Biochemist: The target is cob(I)yrinic acid a,c-diamide adenosyltransferase from Nitrososphaerota.

Target sequence: MWYLSRKYGLGDSGETSLFGGRRVSKSDLRVECYGEVDELSSIIGLCRAVLCEKHPEINKLLLDVQTALFRIAAELASEDPGKLGLELIGERDVAVLDEHVERIESRLPQLRHFIYPGGSLPASMLHVARAVARRAERRAVSLNSRESINPNILSYLNRLSTLLFSLARYVNVVEGVSEDIWLGRGIE

Starting nanobody, numbered sequentially: QVQLVESGGGSVQAGGSLRLSCAASGSISSLLLMGWYRQAPGKQRELVAAIFRDGATEYADFVKGRFTISRDNAKNTVYLQMNSLKPEDTAVYYCKARDDSGRGGAGGQNYWGQGTQVTVSS

Predicted complex (target, then binder):
Amino acid sequence: MWYLSRKYGLGDSGETSLFGGRRVSKSDLRVECYGEVDELSSIIGLCRAVLCEKHPEINKLLLDVQTALFRIAAELASEDPGKLGLELIGERDVAVLDEHVERIESRLPQLRHFIYPGGSLPASMLHVARAVARRAERRAVSLNSRESINPNILSYLNRLSTLLFSLARYVNVVEGVSEDIWLGRGIE
Amino acid sequence: QVQLVESGGGSVQAGGSLRLSCAASGSISSLLLMGWYRQAPGKQRELVAAIFRDGATEYADFVKGRFTISRDNAKNTVYLQMNSLKPEDTAVYYCKARDDSGRGGAGGQNYWGQGTQVTVSS
Repeated sequence: MWYLSRKYGLGDSGETSLFGGRRVSKSDLRVECYGEVDELSSIIGLCRAVLCEKHPEINKLLLDVQTALFRIAAELASEDPGKLGLELIGERDVAVLDEHVERIESRLPQLRHFIYPGGSLPASMLHVARAVARRAERRAVSLNSRESINPNILSYLNRLSTLLFSLARYVNVVEGVSEDIWLGRGIE
Repeated sequence: QVQLVESGGGSVQAGGSLRLSCAASGSISSLLLMGWYRQAPGKQRELVAAIFRDGATEYADFVKGRFTISRDNAKNTVYLQMNSLKPEDTAVYYCKARDDSGRGGAGGQNYWGQGTQVTVSS
């Protein structure tokens, strides 16, 4: 792909703009965005490796998430994913995440303070995945400001970070590990 | 405060069965979860099985199919039926409860029993 673009677009349309009137290629934003989604899926793979023995149902749930992230990456790698017959991320995919969040949160104590990300090893890895999901969402928002993308991708990444937060807390509850409280600057 | 009293531990030969019980008393109306954890010498404490107030269960992969957790809500007691016991199951077994008090910031408080020894001889 990039090599063919070099071959056919040499010198005339390959220029980029930088500060002072220069501009950045849209392909750089698209490459950055699906690269972030790929990293997110890889981090979720690490979460699954540390979860699989103690939390087989969460492990299966995260495999389904990786499947959805593969579909998202394929969409982001394509300028016209509908024309390629790709299975687009839809409202149902987002609703499945919401259903998981609701079920998980019904089993969590109410949160009254900010917490430090951590606790058990699986929970700590889930917090890393949460942070990477938030970064992937920011990249998708940046891409969307230049060219429209499927809005369900944005919703999916947003809800996924919420799910990962709830799963980290859930794993700590089940494993009997307490999270540390952050009282924060400026709290009474 | 929540108090947990374990019973049912002991010695058994490989392939045998034991039933552990854990009775909860005190401020128990806010308990979200009760469960069993074990610690073998030189190892970290690990989940065996847990049951939530809504009846949902979690099992460690190594005990799937051999152990069953159950709850008697009227007696606030949780049971662990352990079948097909192996020497590797030798450990101190602890009952745990987790409440919804909001103390501790993010997960309520954990309450632990004193532990009961399970020994499986070959």

Structural biologist: Every structure and every change in binding here is computed rather than measured.

Biochemist: What do G102R and G105H do in the nanobody's CDR3?

Structural biologist: Predicted binding is reduced. Neither this variant nor the starting baseline has a reliable placement on the target, so contacts cannot explain it.

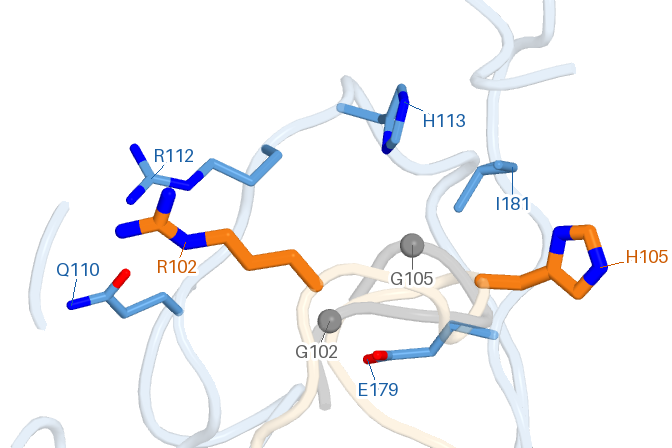
G102R and G105H with target R112, H113 and E179; old side chains are gray, new ones orange and target residues blue. In every panel, a dashed line is a polar contact in that particular model; only those that persist from model to model count as bonds in the text.

Biochemist: And R98M with G108I, also in CDR3?

Structural biologist: The pair is predicted to be tolerated, with no clear gain. Placement remains uncertain, and the baseline stays.

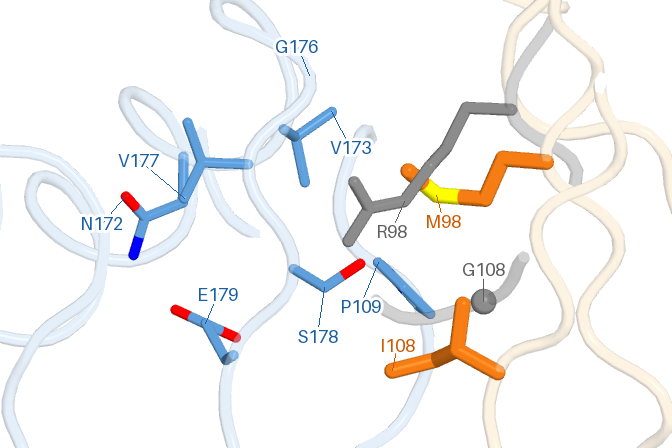
R98M and G108I with target P109, V173 and E179.

Biochemist: What about A56R in CDR2?

Structural biologist: The predicted effect is negative. The edit adds bulk and charge, but without a trustworthy pose the cause is unclear.

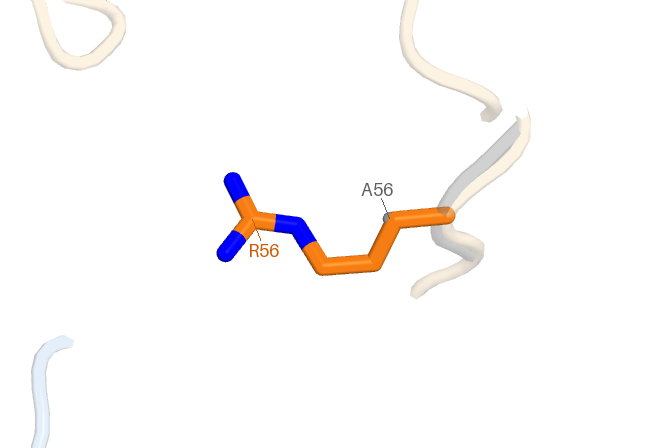
A56R, with the old binder laid onto the new pose.

Biochemist: How do F52W in CDR2 and A106G in CDR3 fare?

Structural biologist: They are predicted to be advantageous and enter the baseline. A definite pose emerges. W52 rests against target R107, Y170 and V173 and hydrogen-bonds to Y170, while the G106 backbone hydrogen-bonds to target R169 and E179. Tryptophan offers a broader ring and a hydrogen-bond donor, and glycine frees the backbone, but this step cannot divide the credit.

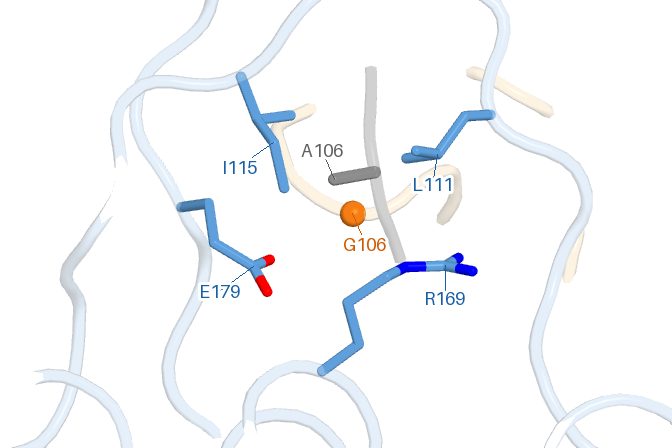
A106G with target L111, I115, R169 and E179.

Biochemist: Next, L32F in CDR1 with D99S in CDR3?

Structural biologist: Predicted binding is sharply reduced. L32 lies against target P109, which D99 only grazes, and the variant has no dependable pose. The ring may crowd the proline, though either edit could be responsible.

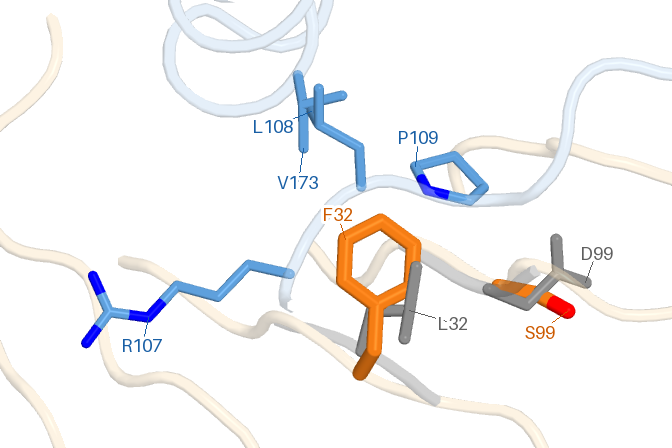
L32F and D99S with target R107, P109 and V173, the variant laid onto the earlier pose.

Biochemist: What does D100E do in CDR3?

Structural biologist: It is predicted to be very damaging. D100 sits against target P109, and with glutamate the placement becomes uncertain. The charge is the same, so side-chain length probably matters.

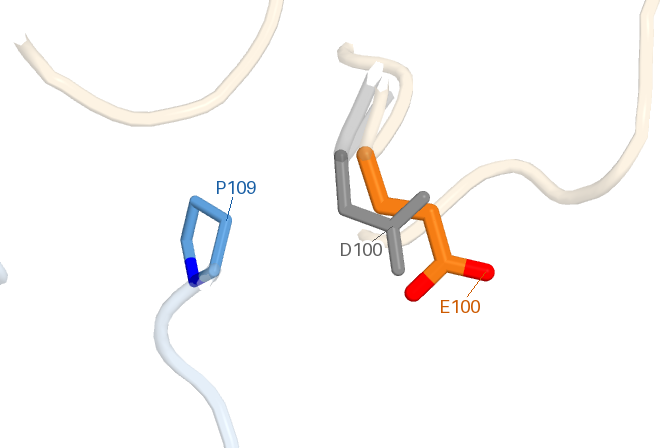
D100E with target P109.

Biochemist: How about L32K with G104S in CDR3?

Structural biologist: The pair is computed to be strongly unfavorable, and the pose is no longer reliable. Lysine brings charge where leucine meets the nonpolar ring of target P109, while G104 only brushes target I181. The edits' effects cannot be separated.

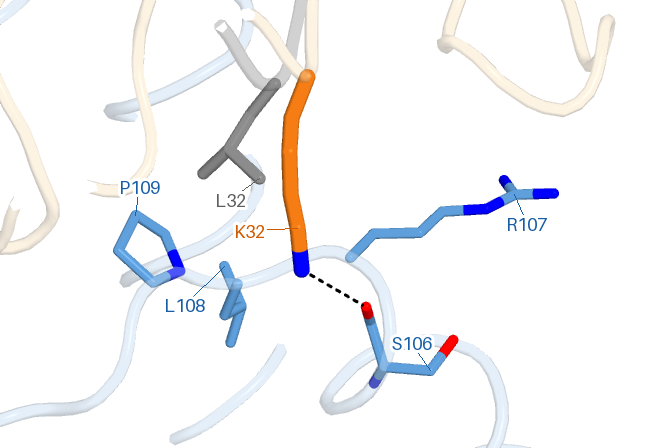
L32K with target R107, L108 and P109.

Biochemist: And D100A with G106P?

Structural biologist: The predicted effect is strongly negative, again leaving no settled pose. D100 had met target P109, and G106 had hydrogen-bonded to target R169 and E179. Alanine removes a carboxylate, while proline stiffens the backbone and lacks an amide hydrogen. Either could be costly.

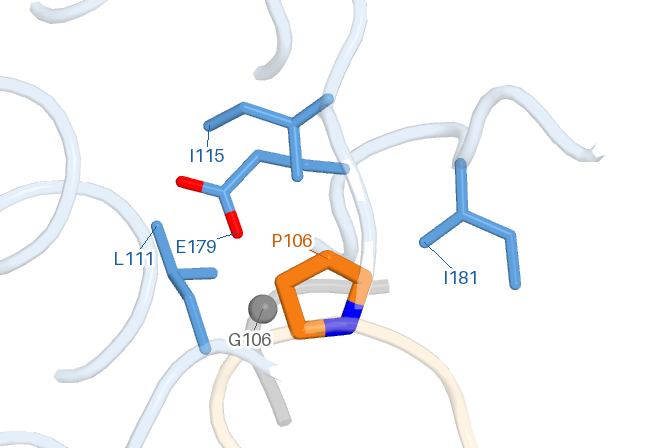
G106P with target L111, I115, E179 and I181.

Biochemist: What happens with D99G alone?

Structural biologist: Predicted binding is greatly reduced, and the placement becomes doubtful. D99's faint contact with target P109 hardly explains that. Perhaps the aspartate helps shape CDR3.

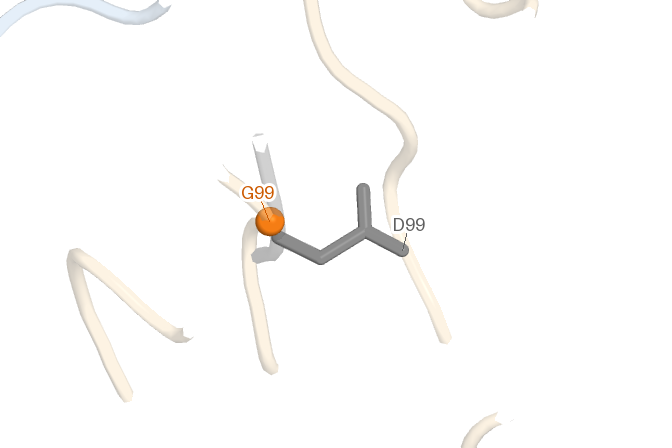
D99G in the nanobody's CDR3.

Biochemist: What about L32V?

Structural biologist: It is computed to be favorable and joins the baseline. Valine keeps leucine's contact with target P109, although G106 loses its hydrogen bond to target E179. The contacts don't explain the gain, but a compact nonpolar group may fit the proline better, consistent with the phenylalanine and lysine variants.

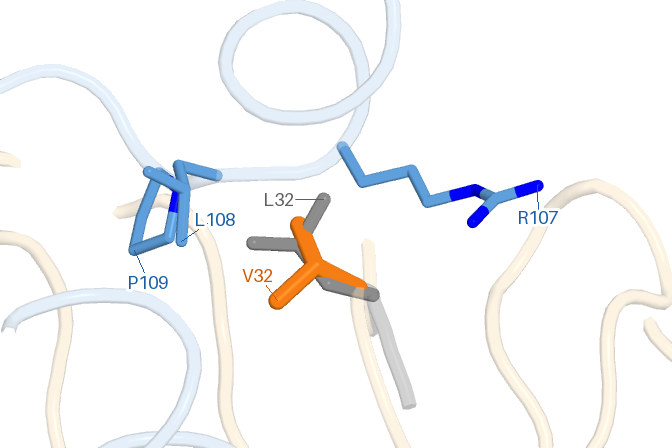
L32V with target R107, L108 and P109.

Biochemist: And G106A, restoring the original residue?

Structural biologist: That is predicted to be damaging. Alanine touches target E179, but the backbone hydrogen bond to target R169 disappears. Even a methyl group may hinder the loop's approach, so glycine contributes in its own right and stays.

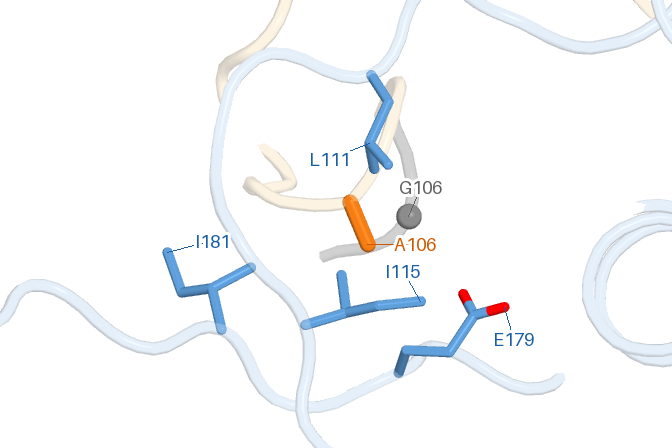
G106A with target L111, I115, E179 and I181.

Biochemist: How do G106R and N110D, both in CDR3, compare?

Structural biologist: The predicted effect is negative. The new arginine lies along target S178, E179 and I181 and hydrogen-bonds to the E179 backbone, but the bond to target R169 goes. N110's hydrogen bonds to target S178 and the G176 backbone give way to glancing contacts, plausibly because aspartate lacks asparagine's donor group. The new contacts apparently don't offset the losses.

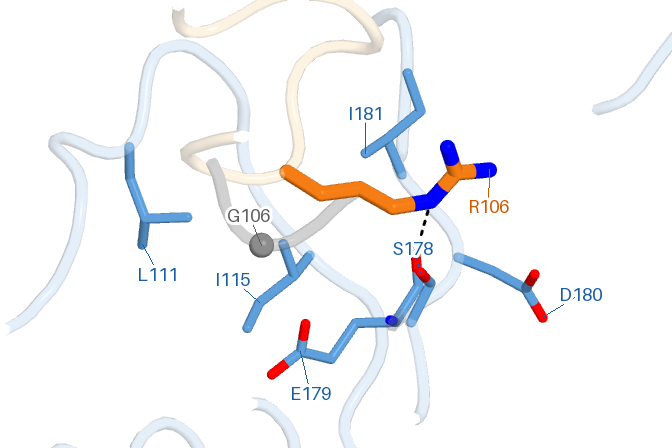
G106R with target S178, E179 and I181.

Biochemist: What about D99P with G106D?

Structural biologist: Together they are computed to be highly unfavorable. P99 still skims target P109, but D106 makes no lasting contact, forfeiting the bond to target R169. D100 also leaves target P109, and N110 loses its bond to target S178, suggesting a wider disturbance of CDR3.

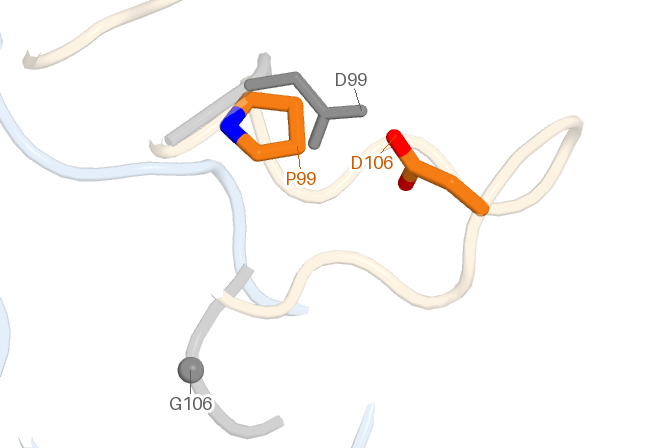
D99P and G106D, with the old binder laid onto the new pose.

Biochemist: And L33I in CDR1?

Structural biologist: Predicted binding is essentially unchanged. Both isomers make nonpolar contact with target V173. G106 regains its bond to target E179 without evident benefit, and the baseline keeps leucine.

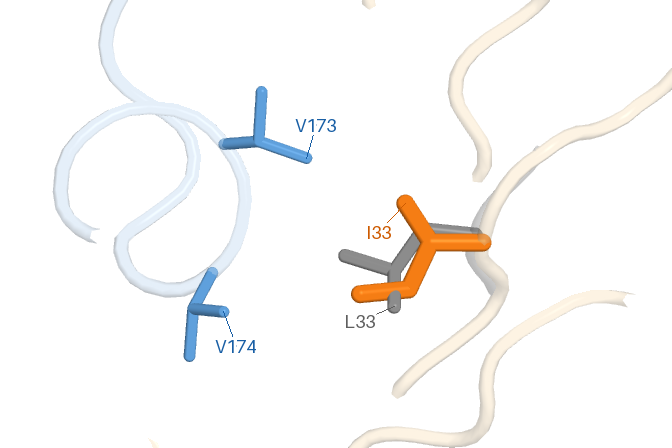
L33I with target V173 and V174.

Biochemist: What does G108I do by itself?

Structural biologist: It is predicted to be severely damaging. G108 lightly touches target P109, and with isoleucine no reliable pose remains. The loop may need glycine's size or flexibility here. The earlier tolerance, alongside R98M, came in a design with no established interface to lose.

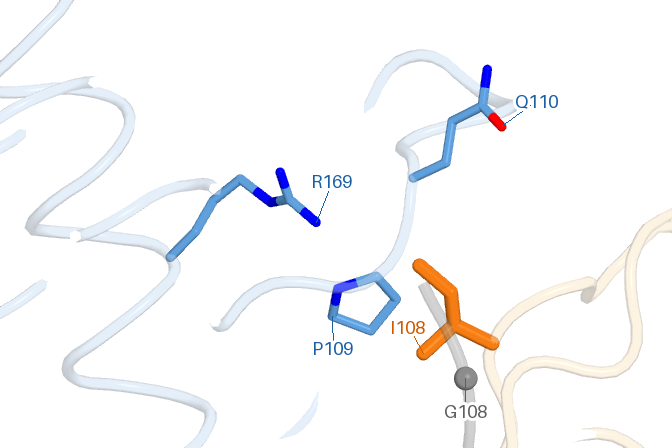
G108I with target P109, Q110 and R169.

Biochemist: How does W52Q fare?

Structural biologist: Predicted binding is heavily reduced, and the placement turns uncertain. W52 covers target R107, Y170, V173 and V174 and hydrogen-bonds to Y170. Glutamine can also hydrogen-bond, so the broad aromatic surface is probably important.

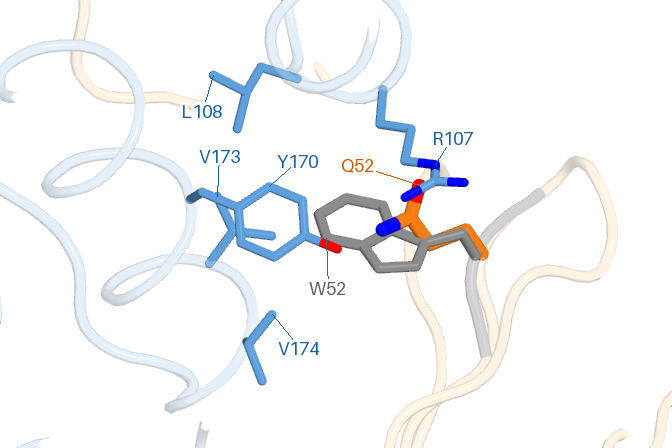
W52Q with target R107, Y170, V173 and V174, the variant laid onto the earlier pose.

Biochemist: And R98Y?

Structural biologist: Predicted binding is improved, and the edit is kept. Arginine contacts target V173, whereas tyrosine reaches both V173 and P109. An aromatic ring plausibly suits these nonpolar neighbors, outweighing D100's lost hydrogen bond to the backbone of target Q110.

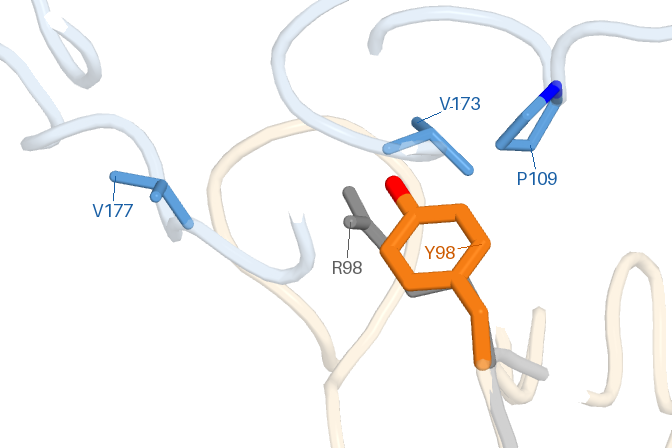
R98Y with target P109, V173 and V177.

Biochemist: Which design is best overall?

Structural biologist: The one carrying L32V, F52W, R98Y and A106G. Its predicted binding is greatly improved over the start, and its interface is modelled with confidence.

Final sequence: QVQLVESGGGSVQAGGSLRLSCAASGSISSLVLMGWYRQAPGKQRELVAAIWRDGATEYADFVKGRFTISRDNAKNTVYLQMNSLKPEDTAVYYCKAYDDSGRGGGGGQNYWGQGTQVTVSS

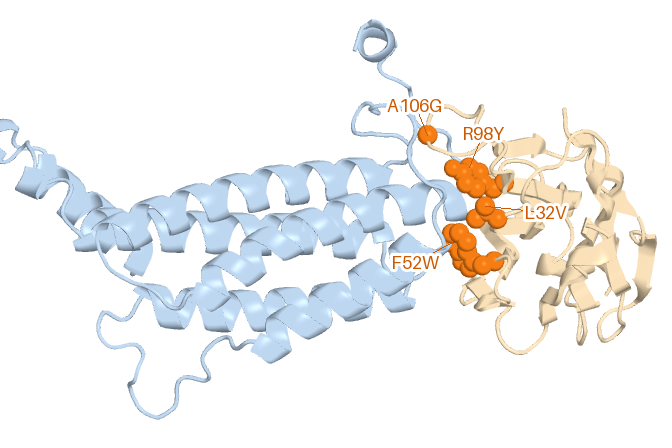
The final complex, with the target pale blue, the binder pale orange and side chains differing from the start as orange spheres.

Biochemist: So what does this target want from a binder?

Structural biologist: The predictions favor aromatic and nonpolar cover for the target's helical Y170, V173 and V174 and its loop residue P109. Binder W52 and Y98 supply the rings, with leucine or isoleucine at 33 against target V173 and a compact valine preferred at 32.

Polar contacts surround that patch. Binder D54 and D100 form salt bridges with target R107 and R112, respectively, and the G107 backbone also hydrogen-bonds to R112. Binder E58 hydrogen-bonds to target Y170, N110 to target S178, and Y37 and K96 to the target backbone at V174 and V173. Of these, only binder positions 100 and 110 are probed by edits.

In CDR3, the predictions favor aspartate at 99 and 100 and glycine at 106 and 108, even though 99, 106 and 108 are not among the final design's main contacts. They argue against adding side chains at those glycines, lengthening D100 or replacing W52 with a smaller polar residue. Bulk or charge at 32 and aspartate at 110 also look unpromising, though that evidence comes only from paired edits.